User: The target is a GyrI-like domain-containing protein from Shewanella, possibly just one domain of it: MKLIHLDDKQIHGLKVRTNNAAEMQPASGKIGPLWQQFHARYGSRLNAGTPVYGVYHEYQSDMHADFSVLAGTTADSLAAASADNAMAEVTLVAGDYLQFSAEGEMPGSVIDLWGRVWAYFASADCPYRRRYLTDFECYPNDSRVEICIGVVG

The starting design is a 93-residue minibinder: NNERKKLLFARFLRKVQRFIYSNNGSNKKEIAKRLEKQFERFLKKLPGIDPGDKDELTKLFREYLKVYEESDDEEELEKMLEKIFEYFKKIIQ

Structure prediction before any mutation:
Amino acid sequence: MKLIHLDDKQIHGLKVRTNNAAEMQPASGKIGPLWQQFHARYGSRLNAGTPVYGVYHEYQSDMHADFSVLAGTTADSLAAASADNAMAEVTLVAGDYLQFSAEGEMPGSVIDLWGRVWAYFASADCPYRRRYLTDFECYPNDSRVEICIGVVG
Amino acid sequence: NNERKKLLFARFLRKVQRFIYSNNGSNKKEIAKRLEKQFERFLKKLPGIDPGDKDELTKLFREYLKVYEESDDEEELEKMLEKIFEYFKKIIQ
């Protein structure tokens, strides 16, 4: 885990609006179908060097209320798909982030990593407050995941 | 807290679905072996679940993986994940 500062970064892809109650039910979950659609539409353009992002944003308040999820990549990675009027975008808001990272086989590595993230922020001694503007998963390749949580700087 | 456990479990199942969709057309048998190991590791990290319940969850997940290996029936796969999650909700109450 390390504190990093990020500049604004624009991510393009497909978006859904959801909440944790919906995601706890397989029939009503929207994040799974979101990723299915993303890979069906853009998967052939994603090579080993193309970063893939899962962005949590548009929080109603915090993680216990409604939020949006965008599955996407950088604009230059989707340049050939620029004519797609259904494409959504989000800006990873500039500021301080706590970056957690893991190497290993997916999906276990990202699941374990989220467990670490939640445990860290659940600690009564946690010195950081979450901003709830943008938080994201970044997959720079098939064996690495980074989770960046926006914090008050 | 039982709500956090339910959320973690649901998200595990969603990450499994995403992984399967991302690797469509890949070696299903190898993917299934990987997912089974990861499910067992995940259950070991969840506190407060009796060993008998862990065994039953593992059995149900293996049945899901068997159907995944042998068929492309997405509706049956979704129903099986729902059964796994409903069982988990009952034991976690």
């Amino acid at each position: 885990m390390k504190l990093i500062h990020l500049d604004d970064k624009q991510i393009h892809g497909l978006k859904v609006r959801t909440n944790n109650a919906a995601e706890m039910q397989p029939a009503s979950g929207k994040i799974g179908p979101l990723w299915q659609q993303f890979h069906a539409r853009y998967g052939s353009r994603l090579n080993a060097g193309t970063p893939v992002y899962g962005v949590y944003h548009e929080y109603q308040s915090d993680m216990h209320a409604d939020f949006s999820v965008l599955a996407g990549t950088t604009a230059d990675s989707l340049a050939a798909a620029s004519a797609d009027n259904a494409m959504a975008e989000v800006t990873l808001v500039a500021g301080d982030y706590l970056q957690f990272s893991a190497e290993g086989e997916m999906p276990g590595s990202v699941i374990d990593l989220w467990g670490r993230v939640w445990a860290y922020f659940a600690s009564a001694d946690c010195p950081y407050r979450r901003r709830y503007l943008t938080d994201f998963e970044c997959y720079p390749n098939d064996s690495r995941v980074e989770i960046c949580i926006g914090v008050v700087g | 807290n039982n709500e956090r456990k339910k959320l973690l479990f649901a998200r595990f199942l969603r990450k499994v679905q995403r992984f399967i969709y991302s690797n469509n057309g890949s070696n299903k048998k190898e993917i299934a072996k990987r997912l089974e190991k990861q499910f067992e590791r995940f259950l070991k990290k969840l506190p407060g679940i009796d060993p008998g319940d862990k065994d039953e969850l593992t059995k149900l997940f293996r049945e899901y993986l068997k159907v995944y290996e042998e068929s492309d029936d997405e509706e049956e796969l979704e129903k099986m994940l729902e059964k796994i999650f409903e069982y988990f909700k009952k034991i976690i109450q």

Where does it sit?

Advisor: Binder helix 1 runs across target W118, I111, Y139 and W35. Helix 2 lies along the target stretch from E105 to D112, and helix 4 reaches target M24 and P26. All structures and effects described here are computational predictions, judged at the interface and not measured.

User: What does the binder replacement E74->Q do?

Advisor: Predicted binding is essentially unchanged, so the starting design stays. E74, in helix 4, only grazes target Q36, and glutamine finds no lasting partner. The charge seems to matter little this far out.

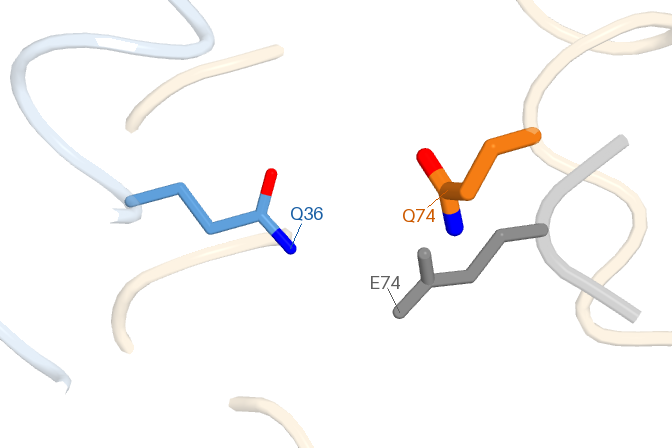
E74->Q beside target Q36, with the old side chain in gray, the new one in orange and target residues in blue. In every panel, a dashed line is a polar contact in that particular model; the discussion ignores those that don't recur across predictions.

User: And F85->K?

Advisor: Computed binding goes down, and F85 stays. Its ring, in helix 4, rests on target M24 and P26. The lysine design cannot be placed reliably, but a charged chain is probably a poor substitute on that nonpolar patch.

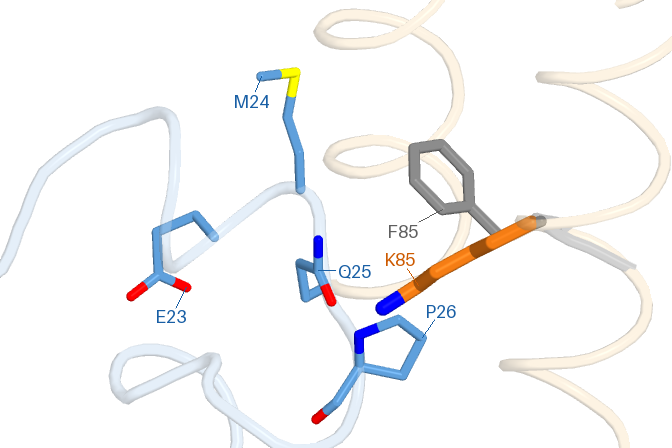
F85->K, overlaid on the earlier pose, with target M24 and P26.

User: What about Q38->N?

Advisor: This is predicted to strengthen binding and becomes the best design so far. In helix 2, asparagine keeps glutamine's packing on target P107 and its hydrogen bond to the G108 backbone. The shorter amide may fit more neatly, although binder R18 loses its polar links to target E137 and Y139.

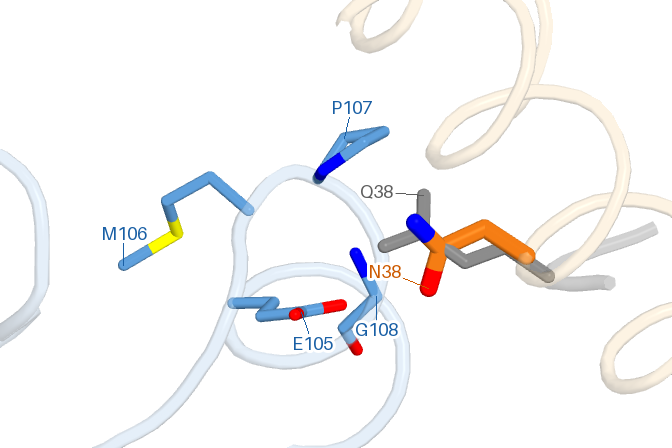
Q38->N near target P107 and G108.

User: How does R14->F fare?

Advisor: It ranks far worse and is dropped. R14, in helix 1, forms a salt bridge with target E23 and leans on P26. No dependable pose emerges with phenylalanine, whose rigid ring cannot offer E23 a polar partner.

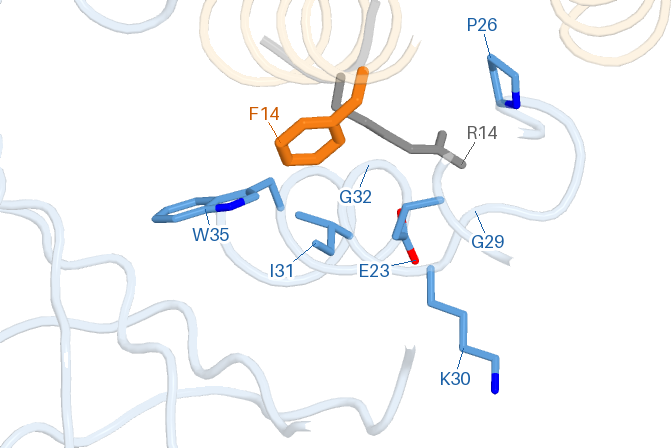
R14->F among target E23, P26 and I31.

User: And K6->L?

Advisor: Predicted binding is reduced, so K6 remains. Either side chain, early in helix 1, just brushes target M24, and binder R18 even regains its links to target E137 and Y139. The contacts do not explain the decline.

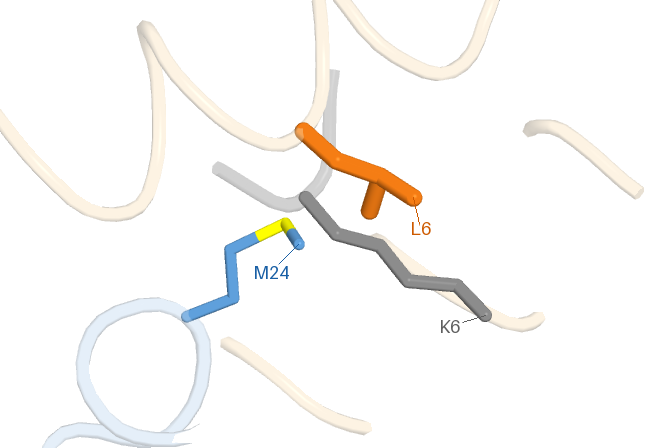
K6->L beside target M24.

User: What happens with A10->I, R34->Q and F85->Y together?

Advisor: The combination is computed to be unfavorable and is discarded. Binder A10 and F85 both lie against target M24, while R34 rests on target E105. Extra bulk around M24 or the lost charge near E105 could be responsible, but the new pose is uncertain and no replacement is isolated.

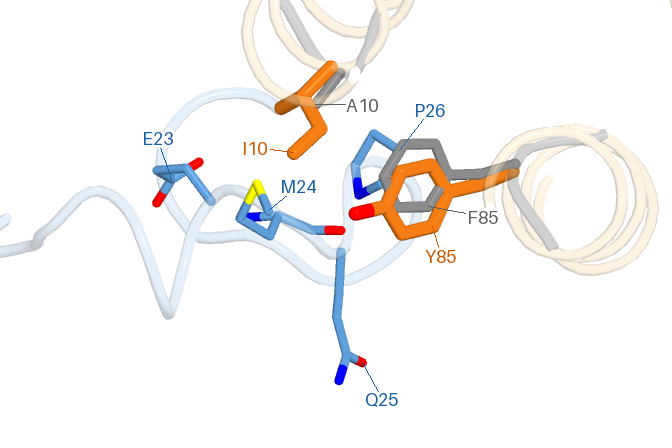
A10->I and F85->Y, overlaid on the earlier pose, with target E23, M24 and P26.

User: What about F12->R with F19->L?

Advisor: Computed binding drops sharply, and both phenylalanines stay. In helix 1, F12 covers target I111, and F19 covers M106 and P107. The new design has no trustworthy pose. Putting a charge on this hydrophobic surface and shrinking the other side chain could each contribute.

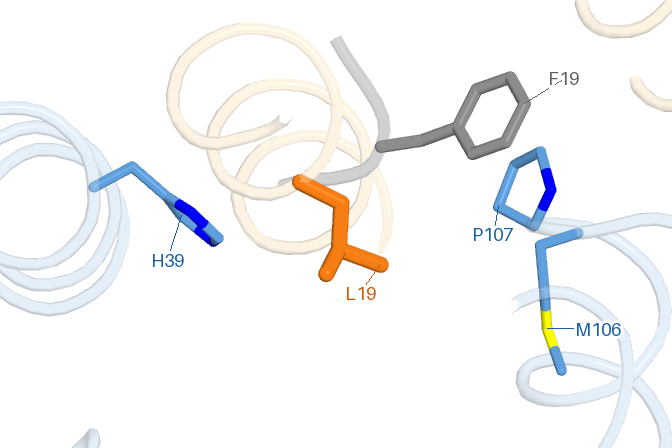
F19->L, overlaid on the earlier pose, with target M106 and P107.

User: And R18->H with E78->V?

Advisor: Predicted binding is improved, and both enter the best design so far. Histidine packs on target W35 and Y139 as arginine does, offering a compact ring to aromatic neighbors. In helix 4, valine settles onto target A27, which glutamate hardly reaches. Binder K15 also gains a hydrogen bond to target Y139. Either replacement could account for the gain.

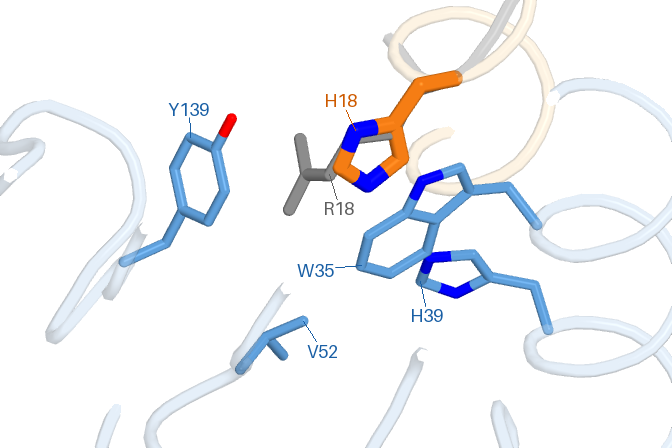
R18->H among target W35, H39 and Y139.

User: What do E3->D and H18->Y do?

Advisor: The pair is predicted to weaken binding greatly and is not kept. Binder E3 scarcely meets target M24, whereas H18 lies against W35 and Y139. Tyrosine may be too broad for that space, though without a reliable pose or separate designs this is only an inference.

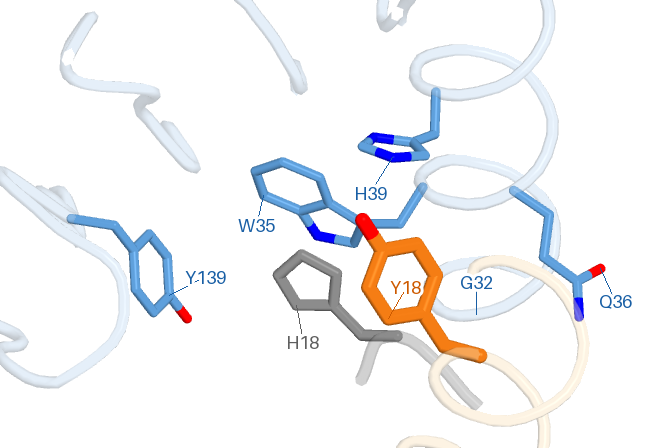
H18->Y among target W35, H39 and Y139.

User: How about Y21->L, R34->V and R41->D?

Advisor: This design ranks much worse, so none is carried forward. Y21, in helix 1, packs on target W35 and Q36, and both helix 2 arginines lightly touch target E105. The new pose is unresolved. Losing the ring could hurt, as could making the surface near that glutamate more negative.

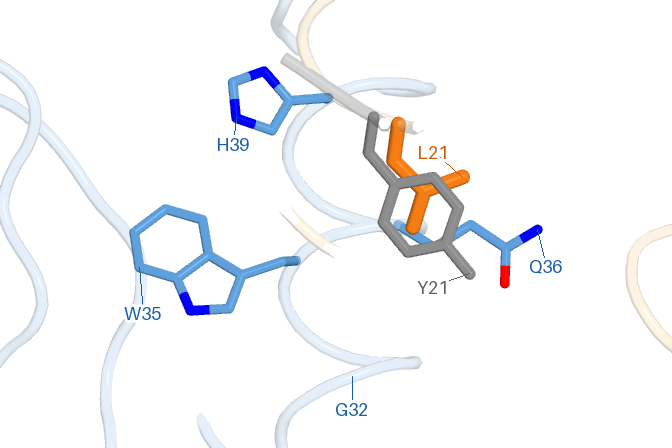
Y21->L, overlaid on the earlier pose, with target W35 and Q36.

User: And S22->A with N38->W?

Advisor: Computed binding goes down, and both are dropped. Alanine still touches target H39, as serine does. Tryptophan spreads over target E105, P107 and G108 but gives up asparagine's hydrogen bond to the G108 backbone. That bond may be worth more than added bulk, though the alanine could contribute too.

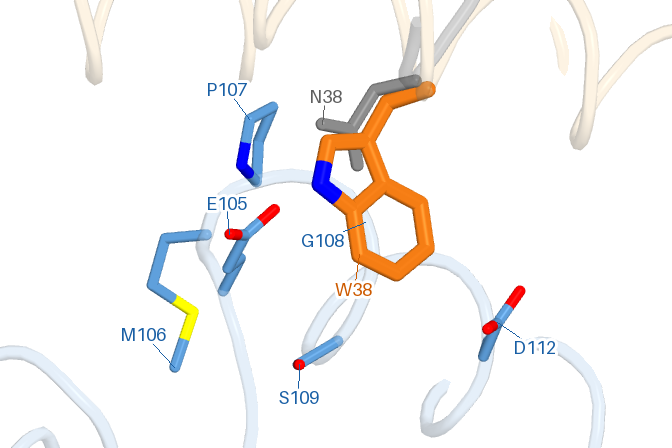
N38->W near target E105, P107 and G108.

User: What does R14->Q give?

Advisor: It is computed to be favorable and joins the best design so far. Arginine now only packs on target E23 and I31, whereas glutamine hydrogen-bonds to E23 and keeps the I31 contact. Given the phenylalanine result, this position appears to suit a modest polar side chain, with no charge required.

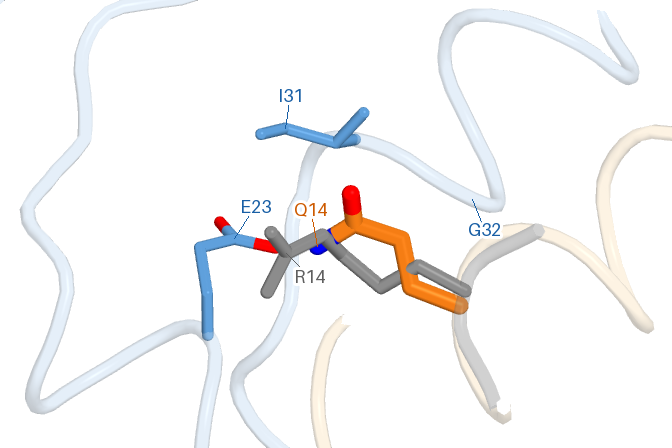
R14->Q beside target E23 and I31.

User: And K37->R?

Advisor: Computed binding goes up, making this the best design so far. Lysine, in helix 2, has no stable target contact, but arginine forms a salt bridge with target E105, probably helped by its longer reach and broad charged tip. Nearby, binder R34 gains a hydrogen bond to the target M106 backbone, and binder L35 packs on P107.

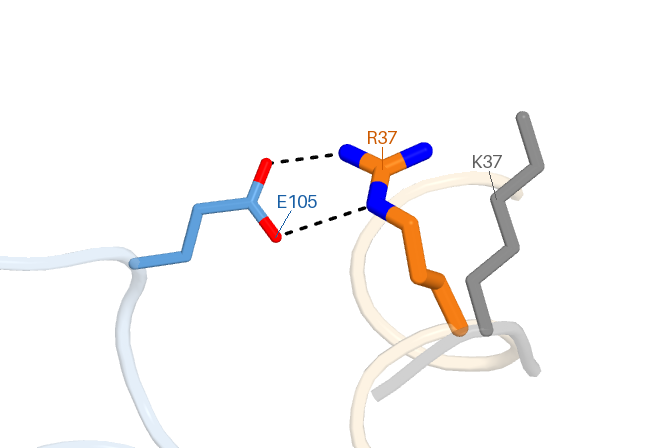
K37->R beside target E105.

User: What about K15->Q?

Advisor: Predicted binding is reduced, so K15 stays. From helix 1, lysine lies along target P107, V110 and I111, with a salt bridge to E137 and a hydrogen bond to Y139. Glutamine retains only the packing on V110 and I111. Losing both polar links with nothing to offset them is the likely cost.

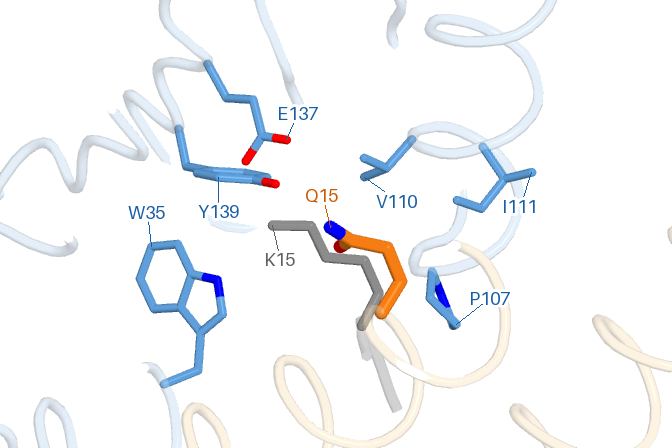
K15->Q among target V110, I111, E137 and Y139.

User: How does L35->R fare?

Advisor: It is computed to be strongly unfavorable, and L35 remains. Leucine packs on target P107, while arginine only skims M106 and P107. Binder R34 and N38 also lose hydrogen bonds to target M106 and E105, respectively. A long charged chain seems to unsettle this part of helix 2.

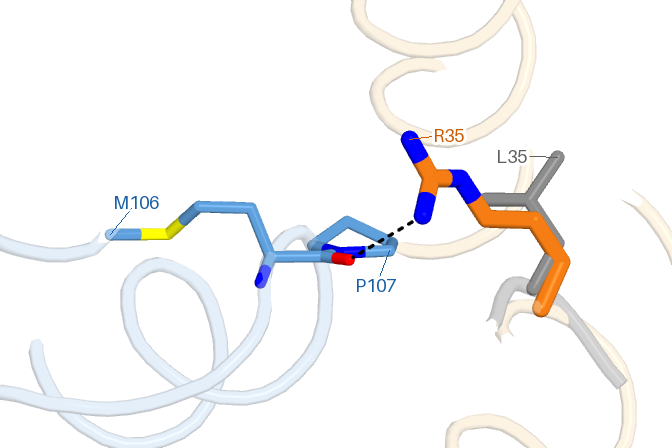
L35->R beside target M106 and P107.

User: And L7->P?

Advisor: Predicted binding stays about level, and the best design so far keeps L7. Proline holds leucine's contacts with target M24 and W118 but loses N20. Binder R11 trades its hydrogen bond to target N20 for packing on I111, W114 and W118. Proline usually strains a helix, but may be tolerated this near the start of one.

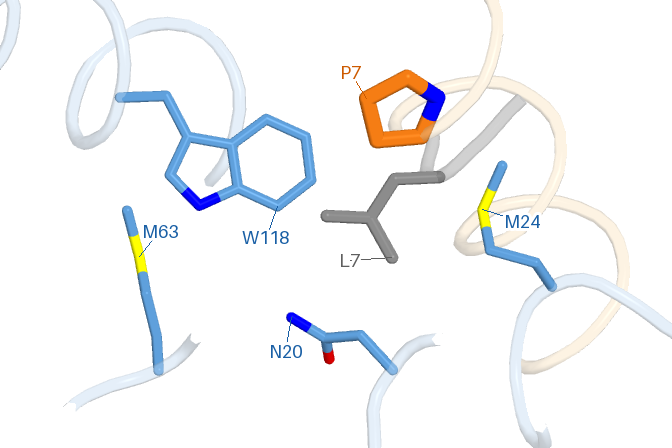
L7->P among target N20, M24 and W118.

User: What happens with Y21->F and S22->G?

Advisor: The design ranks far worse and is set aside. Phenylalanine still packs on target Q36 but lacks the hydroxyl for tyrosine's hydrogen bond to it. Glycine nearly loses serine's contact with target H39 and may loosen the end of helix 1. Their shares of the loss cannot be separated.

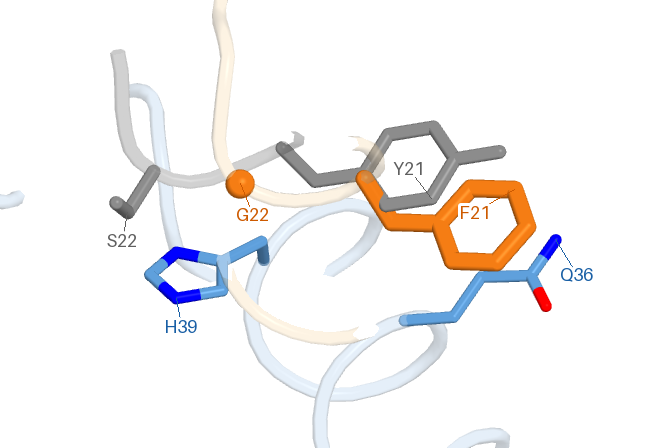
Y21->F and S22->G beside target Q36 and H39.

User: And L13->F, K15->Q and S22->K together?

Advisor: Together they are predicted to strengthen binding, and all are kept. K22 preserves the contact with target H39 and adds a salt bridge to D142. Q15 again gives up the salt bridge to target E137, but here hydrogen-bonds to Y139. Neither L13 nor F13 makes steady target contact. Since K15->Q alone ranks worse, its partners probably compensate. K22 is a plausible source of the gain, though no design isolates it.

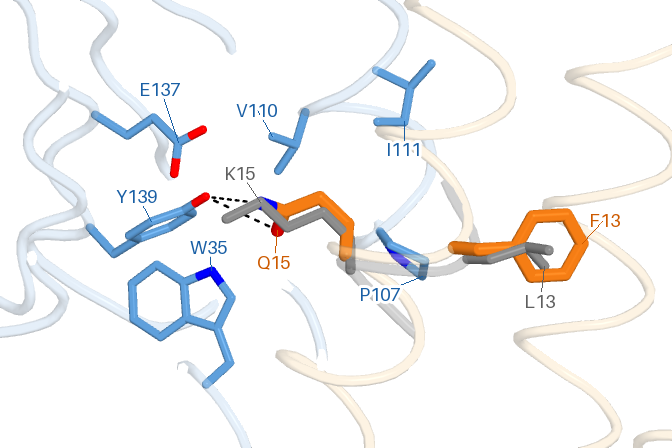
K15->Q and L13->F, with target V110, I111, E137 and Y139.

User: Which design is best overall?

Advisor: That one, which ranks far better than the start and has a confidently predicted interface. It carries L13->F, R14->Q, K15->Q, R18->H, S22->K, K37->R, Q38->N and E78->V.

Its sequence is: NNERKKLLFARFFQQVQHFIYKNNGSNKKEIAKRLERNFERFLKKLPGIDPGDKDELTKLFREYLKVYEESDDEEELVKMLEKIFEYFKKIIQ

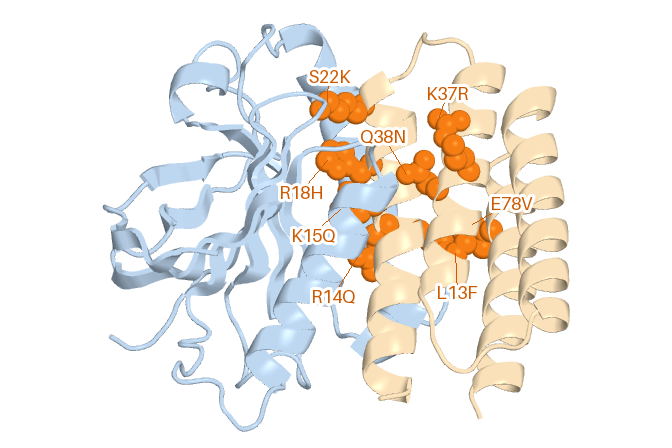
The final complex, with the target in pale blue, the binder in pale orange and side chains that differ from the start as orange spheres.

User: What does this target want from a binder?

Advisor: The predictions favor hydrophobic cover at the center and edge: binder F12 on target I111, F19 on M106 and P107, L35 on P107, and F85 on M24 and P26. Binder L7, L8 and R11 cover target W118, with some latitude at position 7.

They also favor compact polar side chains: binder Q14 for target E23, N38 for the G108 backbone, and H18 against W35 and Y139. Position 15 appears to do best with a polar link to target Y139 or E137, and tyrosine at 21 suits Q36. Positive side chains meet the acidic rim, with binder R37 and its neighboring arginines at target E105, K45 at D112 and K22 at D142.

The predictions argue against charges at binder positions 35 and 85 and a bulky ring at 14. Less certainly, because these come from combined replacements, they disfavor a charge at 12, larger rings at 18 and 38, glycine at 22 and an acidic residue facing target E105.